# Fitting a nanobody to a bacterial STAS domain

How can one binder suit a surface that is partly oily and partly charged? The site on this bacterial STAS domain protein is mostly helical, with leucines, valine and methionine among serines, amides and arginines. Nonpolar groups favor burial, while polar groups need partners to replace the water they lose. All structures and outcomes here are computer predictions, not measurements.

Target: MLSPKVELRTEQGILYAEFWDCLRLDPAPVKDLLSKYKTAAAEGSRPDLIIDFSGVTFAGSAALSGFVNLQRTCRQNGGRILLCNLEPTVSEAFRLSRLDSMFSFVADPPAAFQALDA

Starting nanobody: QVQLVESGGGLAKPGGSLRLSCVATGTIFSMPIAGWYRQAPGKDRELVAEITDDGDTNYADSVKGRFTISRDDAKNAVYLQMSDLKSEDTAVYYCNILVEFTAGGEDHVRLYWGQGTRVTVSS

Backbone model:
């Protein structure tokens, strides 16, 4: 039995998130990511976050609202959020919600790590 | 369909107070996150304050202790009480609200910006 989940780990010294079994991304994995991020930041992790959207083909309004909360929390900790591997349908959801100006989008994980390695 | 209407700006003297209001008009379900940003001439827009629907707040360091953000969900309104105003607070202030609404039987979310209200603090 498959259930949607998010994995948060450190890659190259930067927090990196992946969604598993989240073809349609519900708000629960996004809320879980926020909780995991807060824990990692409280334990002293570098506050930047890369989110890999591989395998996600849809994100509804509640999930999008969850990402705004995550962005707000990341900014409060002095970090940057970078979103990568978005399929066109998902990036269009951000654009139609007018959230595209609040986030940084890059093509893939190598681009995300390079943008944060300034 | 949704519009944000800002008011309350104007001229103030140093040490004075102003209260900014932002009202979301139209049919909306909720406002999960709302805030105020400001932009002084020749500078980038910066966050001033934000508040969530459960009352969690965040303030820029430059306004902590002087400004208070609040909301009235019955009126779909967000307020910024500005006290102990300084010349460096001079800017155009924009409200910014994440709005949830239902259209075509589906829930949607969209970020709206107000058109801005000018605040000038001068002696």
């Amino acid at each position: 039995m498959l259930s949607p989940k998010v994995e948060l780990r450190t890659e190259q010294g930067i927090l990196y998130a992946e969604f598993w079994d989240c073809l349609r991304l519900d708000p629960a994995p996004v809320k879980d990511l926020l909780s995991k991020y807060k824990t990692a930041a409280a334990e002293g992790s570098r506050p930047d976050l890369i989110i890999d959207f591989s395998g996600v083909t849809f994100a509804g309004s509640a999930a999008l609202s969850g990402f705004v909360n995550l962005q707000r929390t990341c900014r409060q900790n002095g970090g940057r959020i970078l979103l990568c591997n978005l399929e066109p349908t998902v990036s269009e959801a951000f654009r139609l919600s007018r959230l595209d100006s609040m986030f940084s989008f890059v093509a893939d994980p190598p681009a995300a790590f390079q943008a944060l390695d300034a | 369909q949704v519009q944000l209407v800002e008011s309350g700006g104007g001229l103030a003297k140093p040490g004075g107070s102003l209260r900014l209001s932002c009202v979301a008009t139209g049919t909306i379900f909720s406002m999960p996150i709302a805030g105020w940003y400001r932009q002084a001439p020749g500078k980038d827009r910066e966050l001033v304050a934000e508040i969530t629907d459960d009352g969690d707040t965040n303030y820029a360091d430059s306004v902590k202790g002087r400004f208070t953000i609040s909301r009235d969900d019955a009126k779909n309104a967000v307020y910024l009480q500005m006290s102990d105003l300084k010349s460096e607070d001079t800017a155009v202030y924009y409200c910014n609200i994440l709005v949830e609404f239902t259209a075509g039987g589906e829930d949607h979310v969209r970020l709206y910006w107000g058109q801005g209200t000018r605040v000038t603090v001068s002696s």

Numbering runs sequentially along each chain, without an antibody scheme. Target residues are labelled as such; all others are the binder's. Each candidate is compared with the parent sequence, the best design so far.

## I33F + L98I

Ile33 in CDR1 touches target Val68 and Asn69, and Leu98 in CDR3 touches target Ser65 and Val68. What does reshaping both do?

Predicted binding is essentially unchanged, so the parent sequence stays. Phe33 meets target Val68 and Arg72, and Ile98 meets target Val68, Leu99 and Met102. These gains may be offset nearby, where Val109 loses its hydrogen bond to target Ser97 and Leu111 leaves target Leu99.

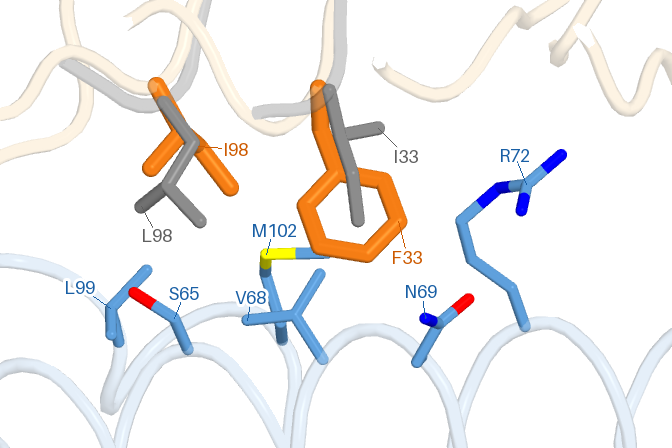
I33F + L98I near target Val68, Arg72, Leu99 and Met102, with old side chains gray, new ones orange and target residues blue. In every panel, a dashed line is a polar contact in that particular model; the discussion ignores those that don't recur across predictions.

## L98S + D107S

Leu98 rests on target Ser65 and Val68, while Asp107 in CDR3 grazes target Ser61. How do two serines fare?

The modelled interaction gets much weaker, with no reliable pose. Losing leucine's nonpolar cover over target Val68 is a plausible cause, though neither edit is tested alone.

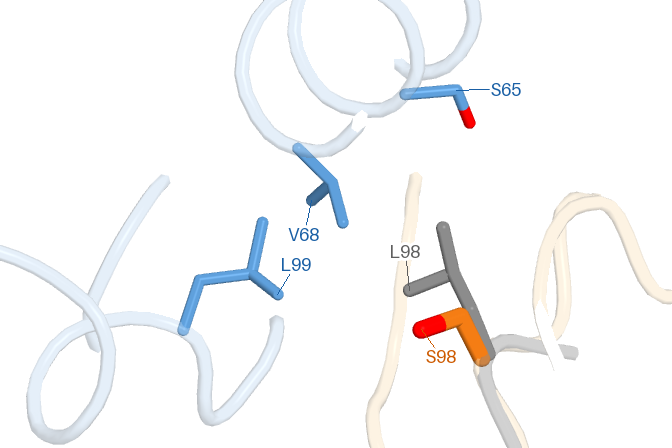
L98S, overlaid on the parent pose, near target Ser65, Val68 and Leu99.

## R110P

Arg110 in CDR3 hydrogen-bonds to the backbone of target Leu96 and touches target Ser97 and the like-charged Arg98. What happens with proline?

The edit is predicted to weaken binding greatly, and no dependable pose emerges. Proline restricts the backbone, probably disturbing the hydrogen bonds that neighboring Val109 and Leu111 make to target Ser97.

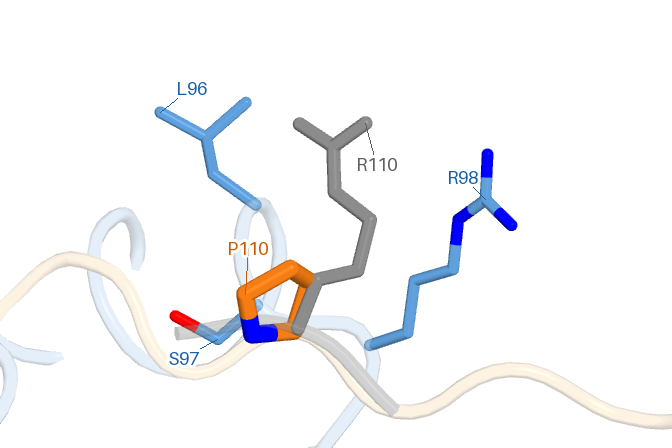
R110P, overlaid on the parent pose, near target Leu96, Ser97 and Arg98.

## D107T + R110W

Asp107 skims target Ser61, and Arg110 lies along target Leu96, Ser97 and Arg98. How do threonine and tryptophan compare?

This candidate ranks worse, and its placement is uncertain. Tryptophan's rigid bulk may fit poorly here, but Thr107 could also contribute.

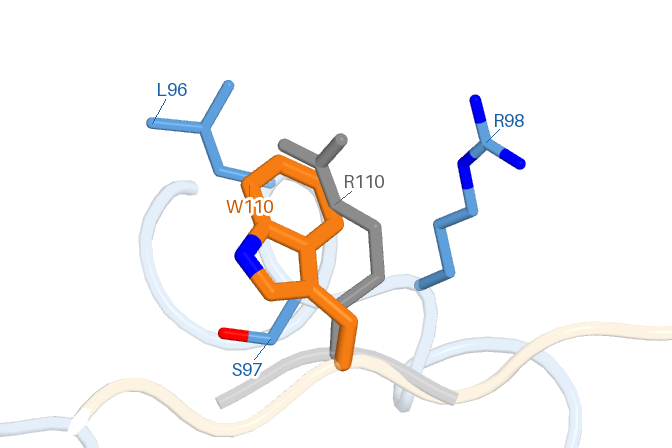
R110W near target Leu96, Ser97 and Arg98.

## I33W + T57V

Ile33 contacts target Val68 and Asn69; Thr57 in CDR2 has no consistent partner. What follows from a large ring and a lost hydroxyl?

The modelled interface improves, and both edits enter the parent sequence. Trp33 spans target Val68 and Met102, while Val57 brushes target Arg72. Framework Leu47 gains contact with target Arg75, and Glu50 loses its salt bridge to target Arg72. Wider nonpolar coverage by tryptophan is a likely reason, although the edits are not separated.

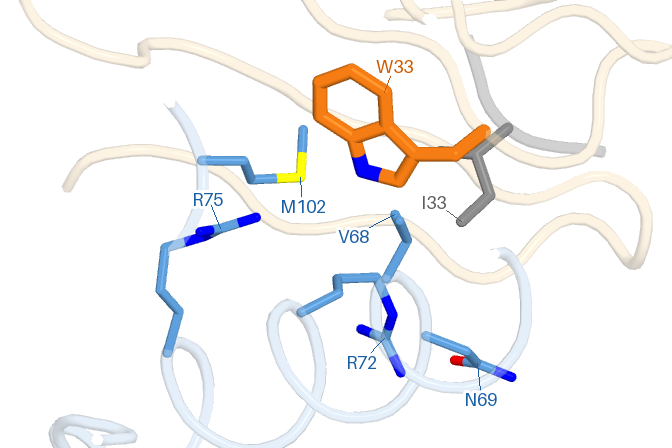
I33W near target Val68, Asn69, Arg72 and Met102.

## E50P

Glu50 in CDR2 lies against target Arg72 and forms a salt bridge with target Arg75. What does proline do here?

It is expected to reduce affinity sharply, and the binder finds no convincing pose. Proline removes the negative charge and may also distort the strand, so charge alone need not explain the loss.

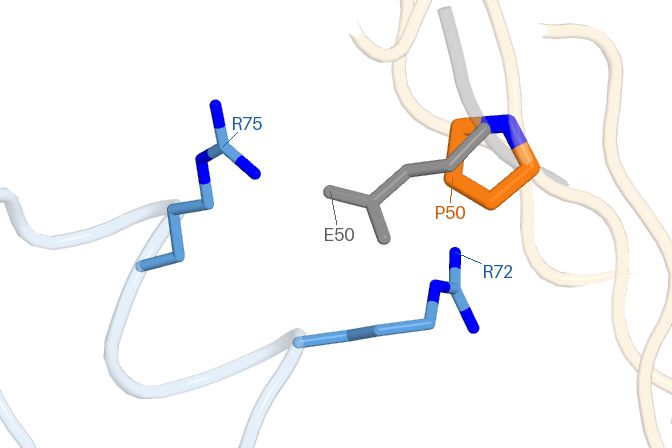
E50P near target Arg72 and Arg75.

## D107G + R110T

Asp107 just reaches target Ser61; Arg110 bonds to target Leu96 and sits against target Arg98. What comes of shrinking both?

The candidate ranks about level and is not adopted. Gly107 makes a backbone hydrogen bond to target Ser61, and Asp56 gains packing against target Arg72. Thr110 still touches target Arg98, shedding both the bond to target Leu96 and the like-charge pairing. Arginine therefore seems replaceable, at least alongside Gly107.

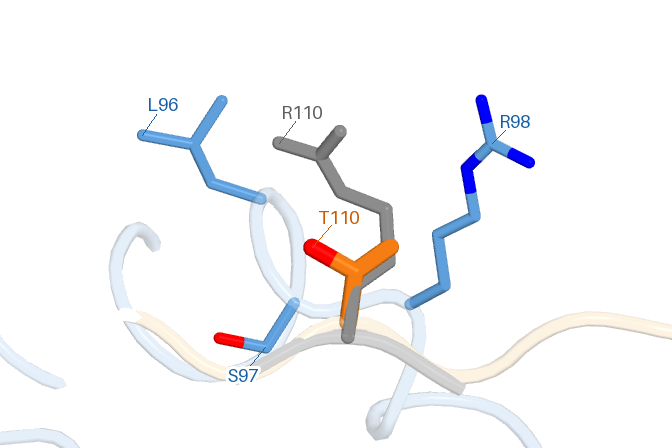
R110T near target Leu96, Ser97 and Arg98.

## V109F + L111P

In CDR3, Val109 touches target Ser61 and Leu64, and Leu111 touches target Arg98, Leu99 and Met102. Both hydrogen-bond through their backbones to target Ser97. How does this stretch respond?

The modelled interface deteriorates severely, leaving no trustworthy pose. Proline has no backbone NH to donate, and phenylalanine may crowd the target helix; either could be responsible.

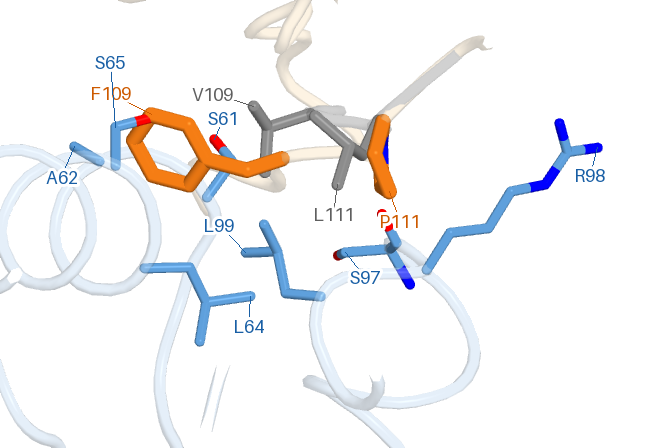
V109F + L111P, overlaid on the parent pose, near target Ser61, Leu64, Ser97 and Leu99.

## E50P + V109I

Glu50 pairs with target Arg75, and Val109 sits on target Ser61 and Leu64. What results when isoleucine accompanies the proline?

Predicted binding is far weaker, without a settled pose. E50P does this by itself, so little can be inferred about Ile109.

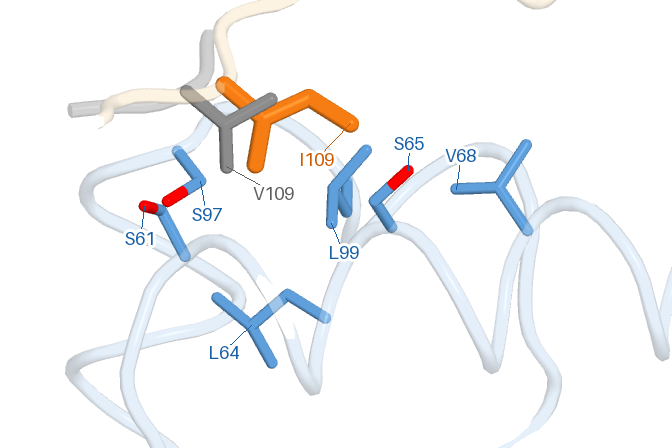
V109I near target Ser61, Leu64 and Ser97.

## N96D + E100F

In CDR3, Asn96 and Glu100 only graze target Met102 and Ser65, respectively. What is the effect of adding one charge and trading another for a ring?

The modelled interaction gets weaker. Phe100 covers target Ser61, Ala62 and Ser65, while Asp96 has no lasting contact. Glu50 and Thr52 gain interactions with target Arg72, but Leu111 leaves target Leu99. The contacts offer no clear explanation; an unpaired charge near a nonpolar patch may be costly.

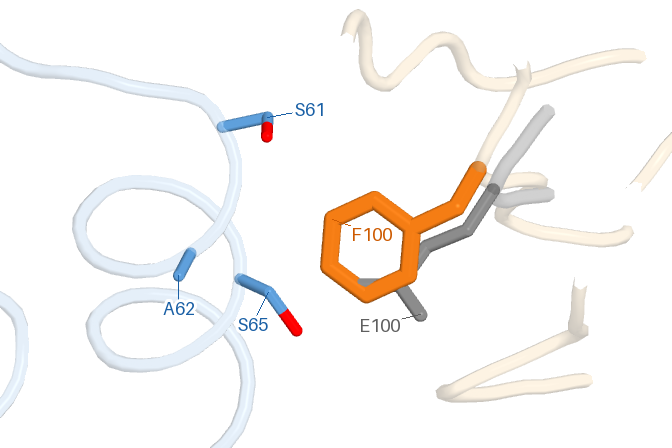
E100F near target Ser61, Ala62 and Ser65.

## V109L

Val109 contacts target Ser61 and Leu64 and bonds to target Ser97. Does one more carbon matter?

Expected affinity hardly moves, and valine stays. Leu109 preserves all these contacts, while Asp56 gains packing against target Arg72. The position apparently accepts a somewhat larger aliphatic group without benefiting from it.

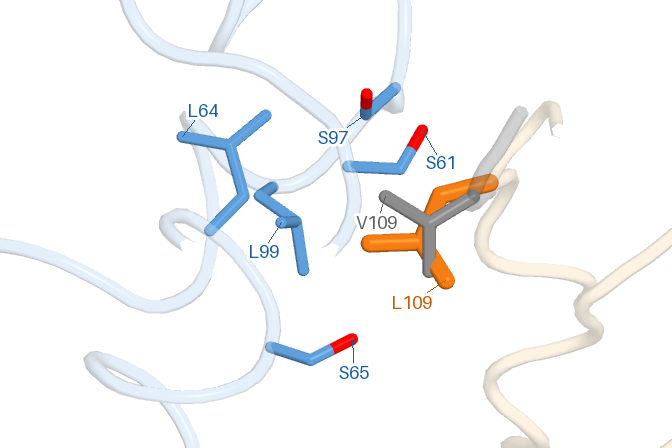
V109L near target Ser61, Leu64 and Ser97.

## N58L

Asn58 in CDR2 lies against target Gln76. How does a nonpolar residue of similar size compare?

The edit is predicted to weaken binding. Leu58 still touches target Gln76, and Thr52 gains packing against target Arg72, so no lost contact accounts for the result. An amide may simply suit this polar neighbor better.

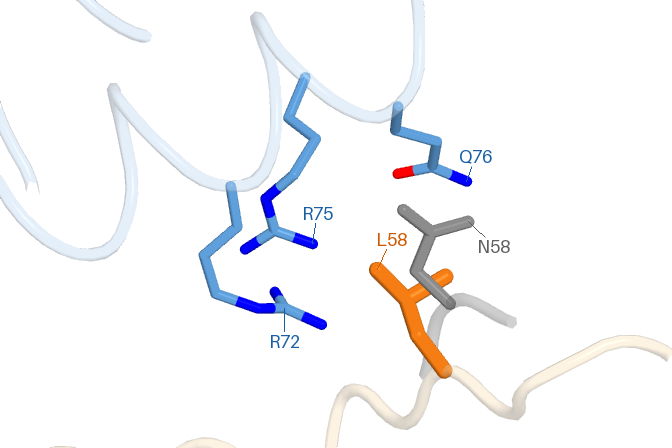
N58L near target Arg72, Arg75 and Gln76.

## T52I + D56A

In CDR2, Thr52 brushes target Asn69 and Arg72, and Asp56 forms a salt bridge with that arginine. What happens when both become nonpolar?

The pair is expected to enhance affinity and joins the parent sequence. Ile52 packs against target Arg72, Ala56 grazes it, and the Val57 backbone now hydrogen-bonds to it, although Leu111 loses target Leu99. Covering the arginine's hydrocarbon stem while supplying a backbone partner may outweigh the salt bridge. The credit belongs to the pair.

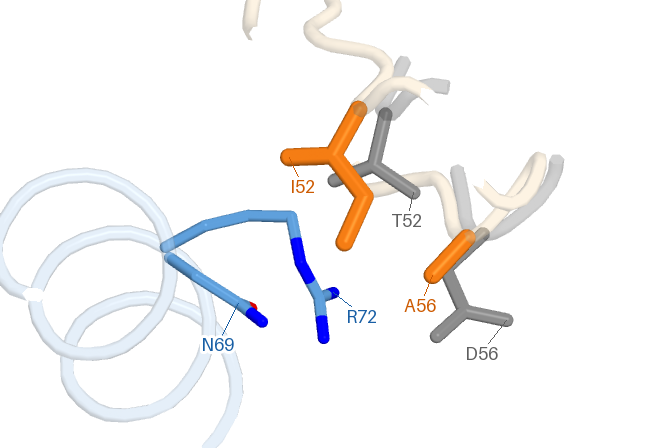
T52I + D56A near target Asn69 and Arg72.

## T102R

Thr102 in CDR3 makes no persistent contact with the target. Does arginine make a difference?

The edit is predicted to strengthen binding and is carried forward. Arg102 has no stable partner either, but Leu111 regains target Leu99. Direct contacts do not explain the gain, which might come from a change in loop shape.

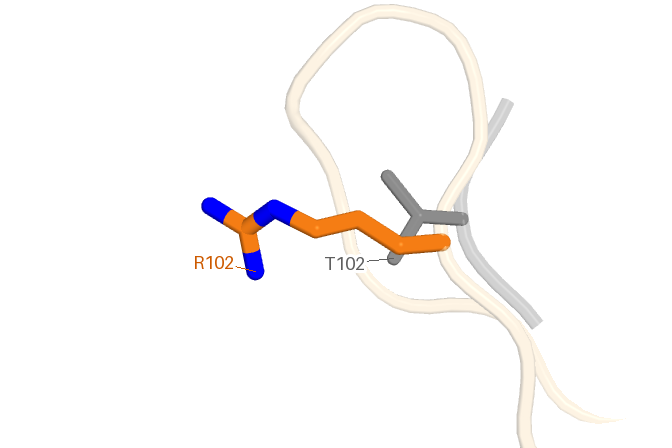
T102R, with no target residue close enough to be drawn.

## V109Q + R110Q

Val109 rests on target Ser61 and Leu64, and Arg110 bonds to target Leu96 beside target Arg98. How do two amides fare?

This candidate ranks far worse and has no reliable pose. Since position 110 tolerates threonine in another pairing, a polar group against target Leu64 is the likelier problem, though this is not isolated.

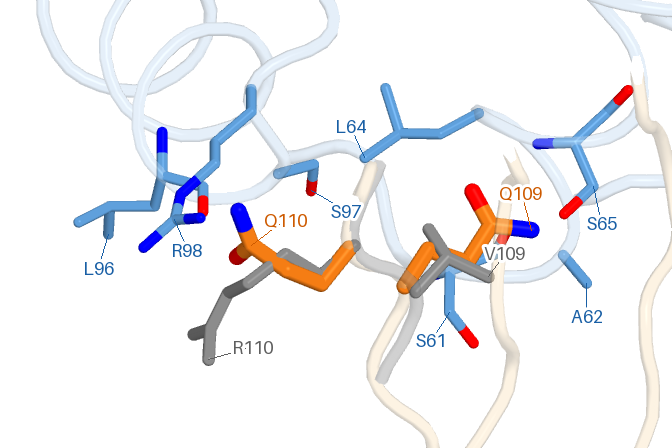
V109Q + R110Q, overlaid on the parent pose, near target Ser61, Leu64, Leu96 and Arg98.

## V57Q + H108Y

Val57 bonds through its backbone to target Arg72, and His108 in CDR3 skims target Ser61. What do larger side chains change?

The modelled interaction is about as strong, so the parent sequence stands. Gln57 keeps the hydrogen bond and Tyr108 remains peripheral. Neither contact seems to depend much on the side chain.

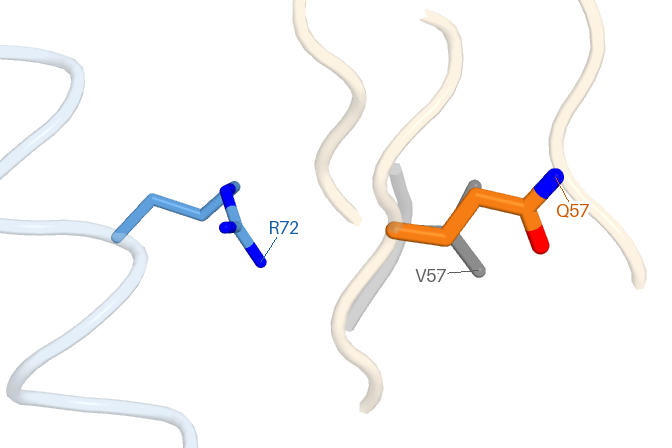
V57Q near target Arg72.

## H108Y + V109Y

His108 lightly touches target Ser61, while Val109 packs against target Ser61 and Leu64. What is the effect of adjacent tyrosines?

The pair is expected to reduce affinity greatly, and no credible pose remains. Tyr108 is tolerated alongside Gln57, which points to Tyr109, probably too bulky for a space that takes valine or leucine.

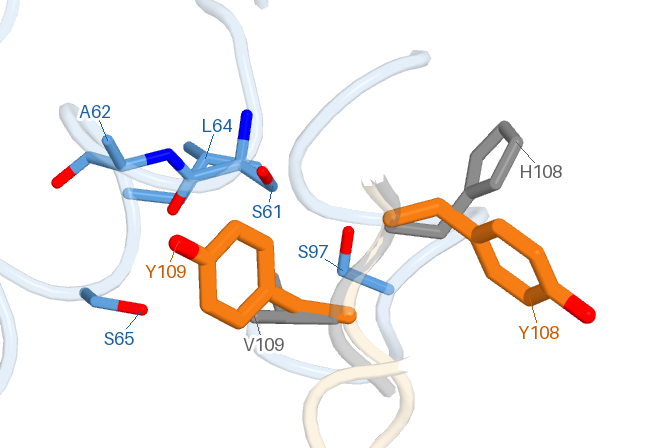
H108Y + V109Y, overlaid on the parent pose, near target Ser61, Leu64 and Ser97.

## The resulting design

The best design carries I33W + T52I + D56A + T57V + T102R. It ranks far better than the starting nanobody, and its interface is predicted with confidence.

Final sequence: QVQLVESGGGLAKPGGSLRLSCVATGTIFSMPWAGWYRQAPGKDRELVAEIIDDGAVNYADSVKGRFTISRDDAKNAVYLQMSDLKSEDTAVYYCNILVEFRAGGEDHVRLYWGQGTRVTVSS

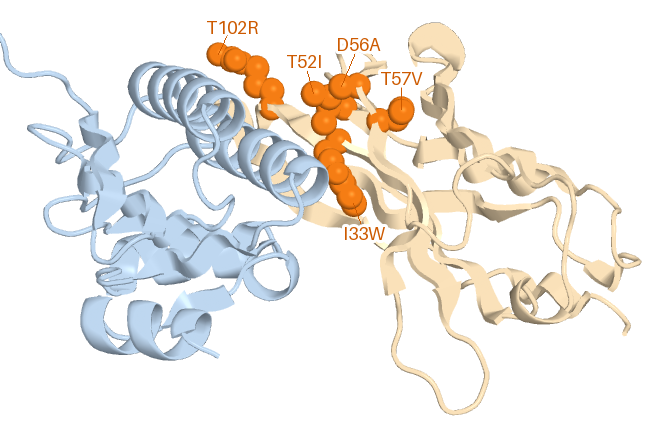
The whole final complex, with the target pale blue, the binder pale orange and side chains that differ from the start as orange spheres.

## What this target wants from a binder

The predictions favor nonpolar cover over target Leu64, Val68, Leu99 and Met102, supplied by Trp33, Leu98, Leu111 and valine or leucine at 109. They also favor keeping the backbone bonds from positions 109 and 111 to target Ser97.

On the polar side, the preferred arrangement has Glu50 paired with target Arg75, Asn58 beside target Gln76, and Ile52 with Ala56 around target Arg72, which bonds to the backbone at 57. Arg102 helps in the model without a direct contact.

The predictions argue against proline at 50 or 110 and leucine at 58. On evidence from paired edits only, they also discourage serine at 98, aromatic or polar residues at 109, tryptophan at 110, proline at 111, and Asp96 combined with Phe100.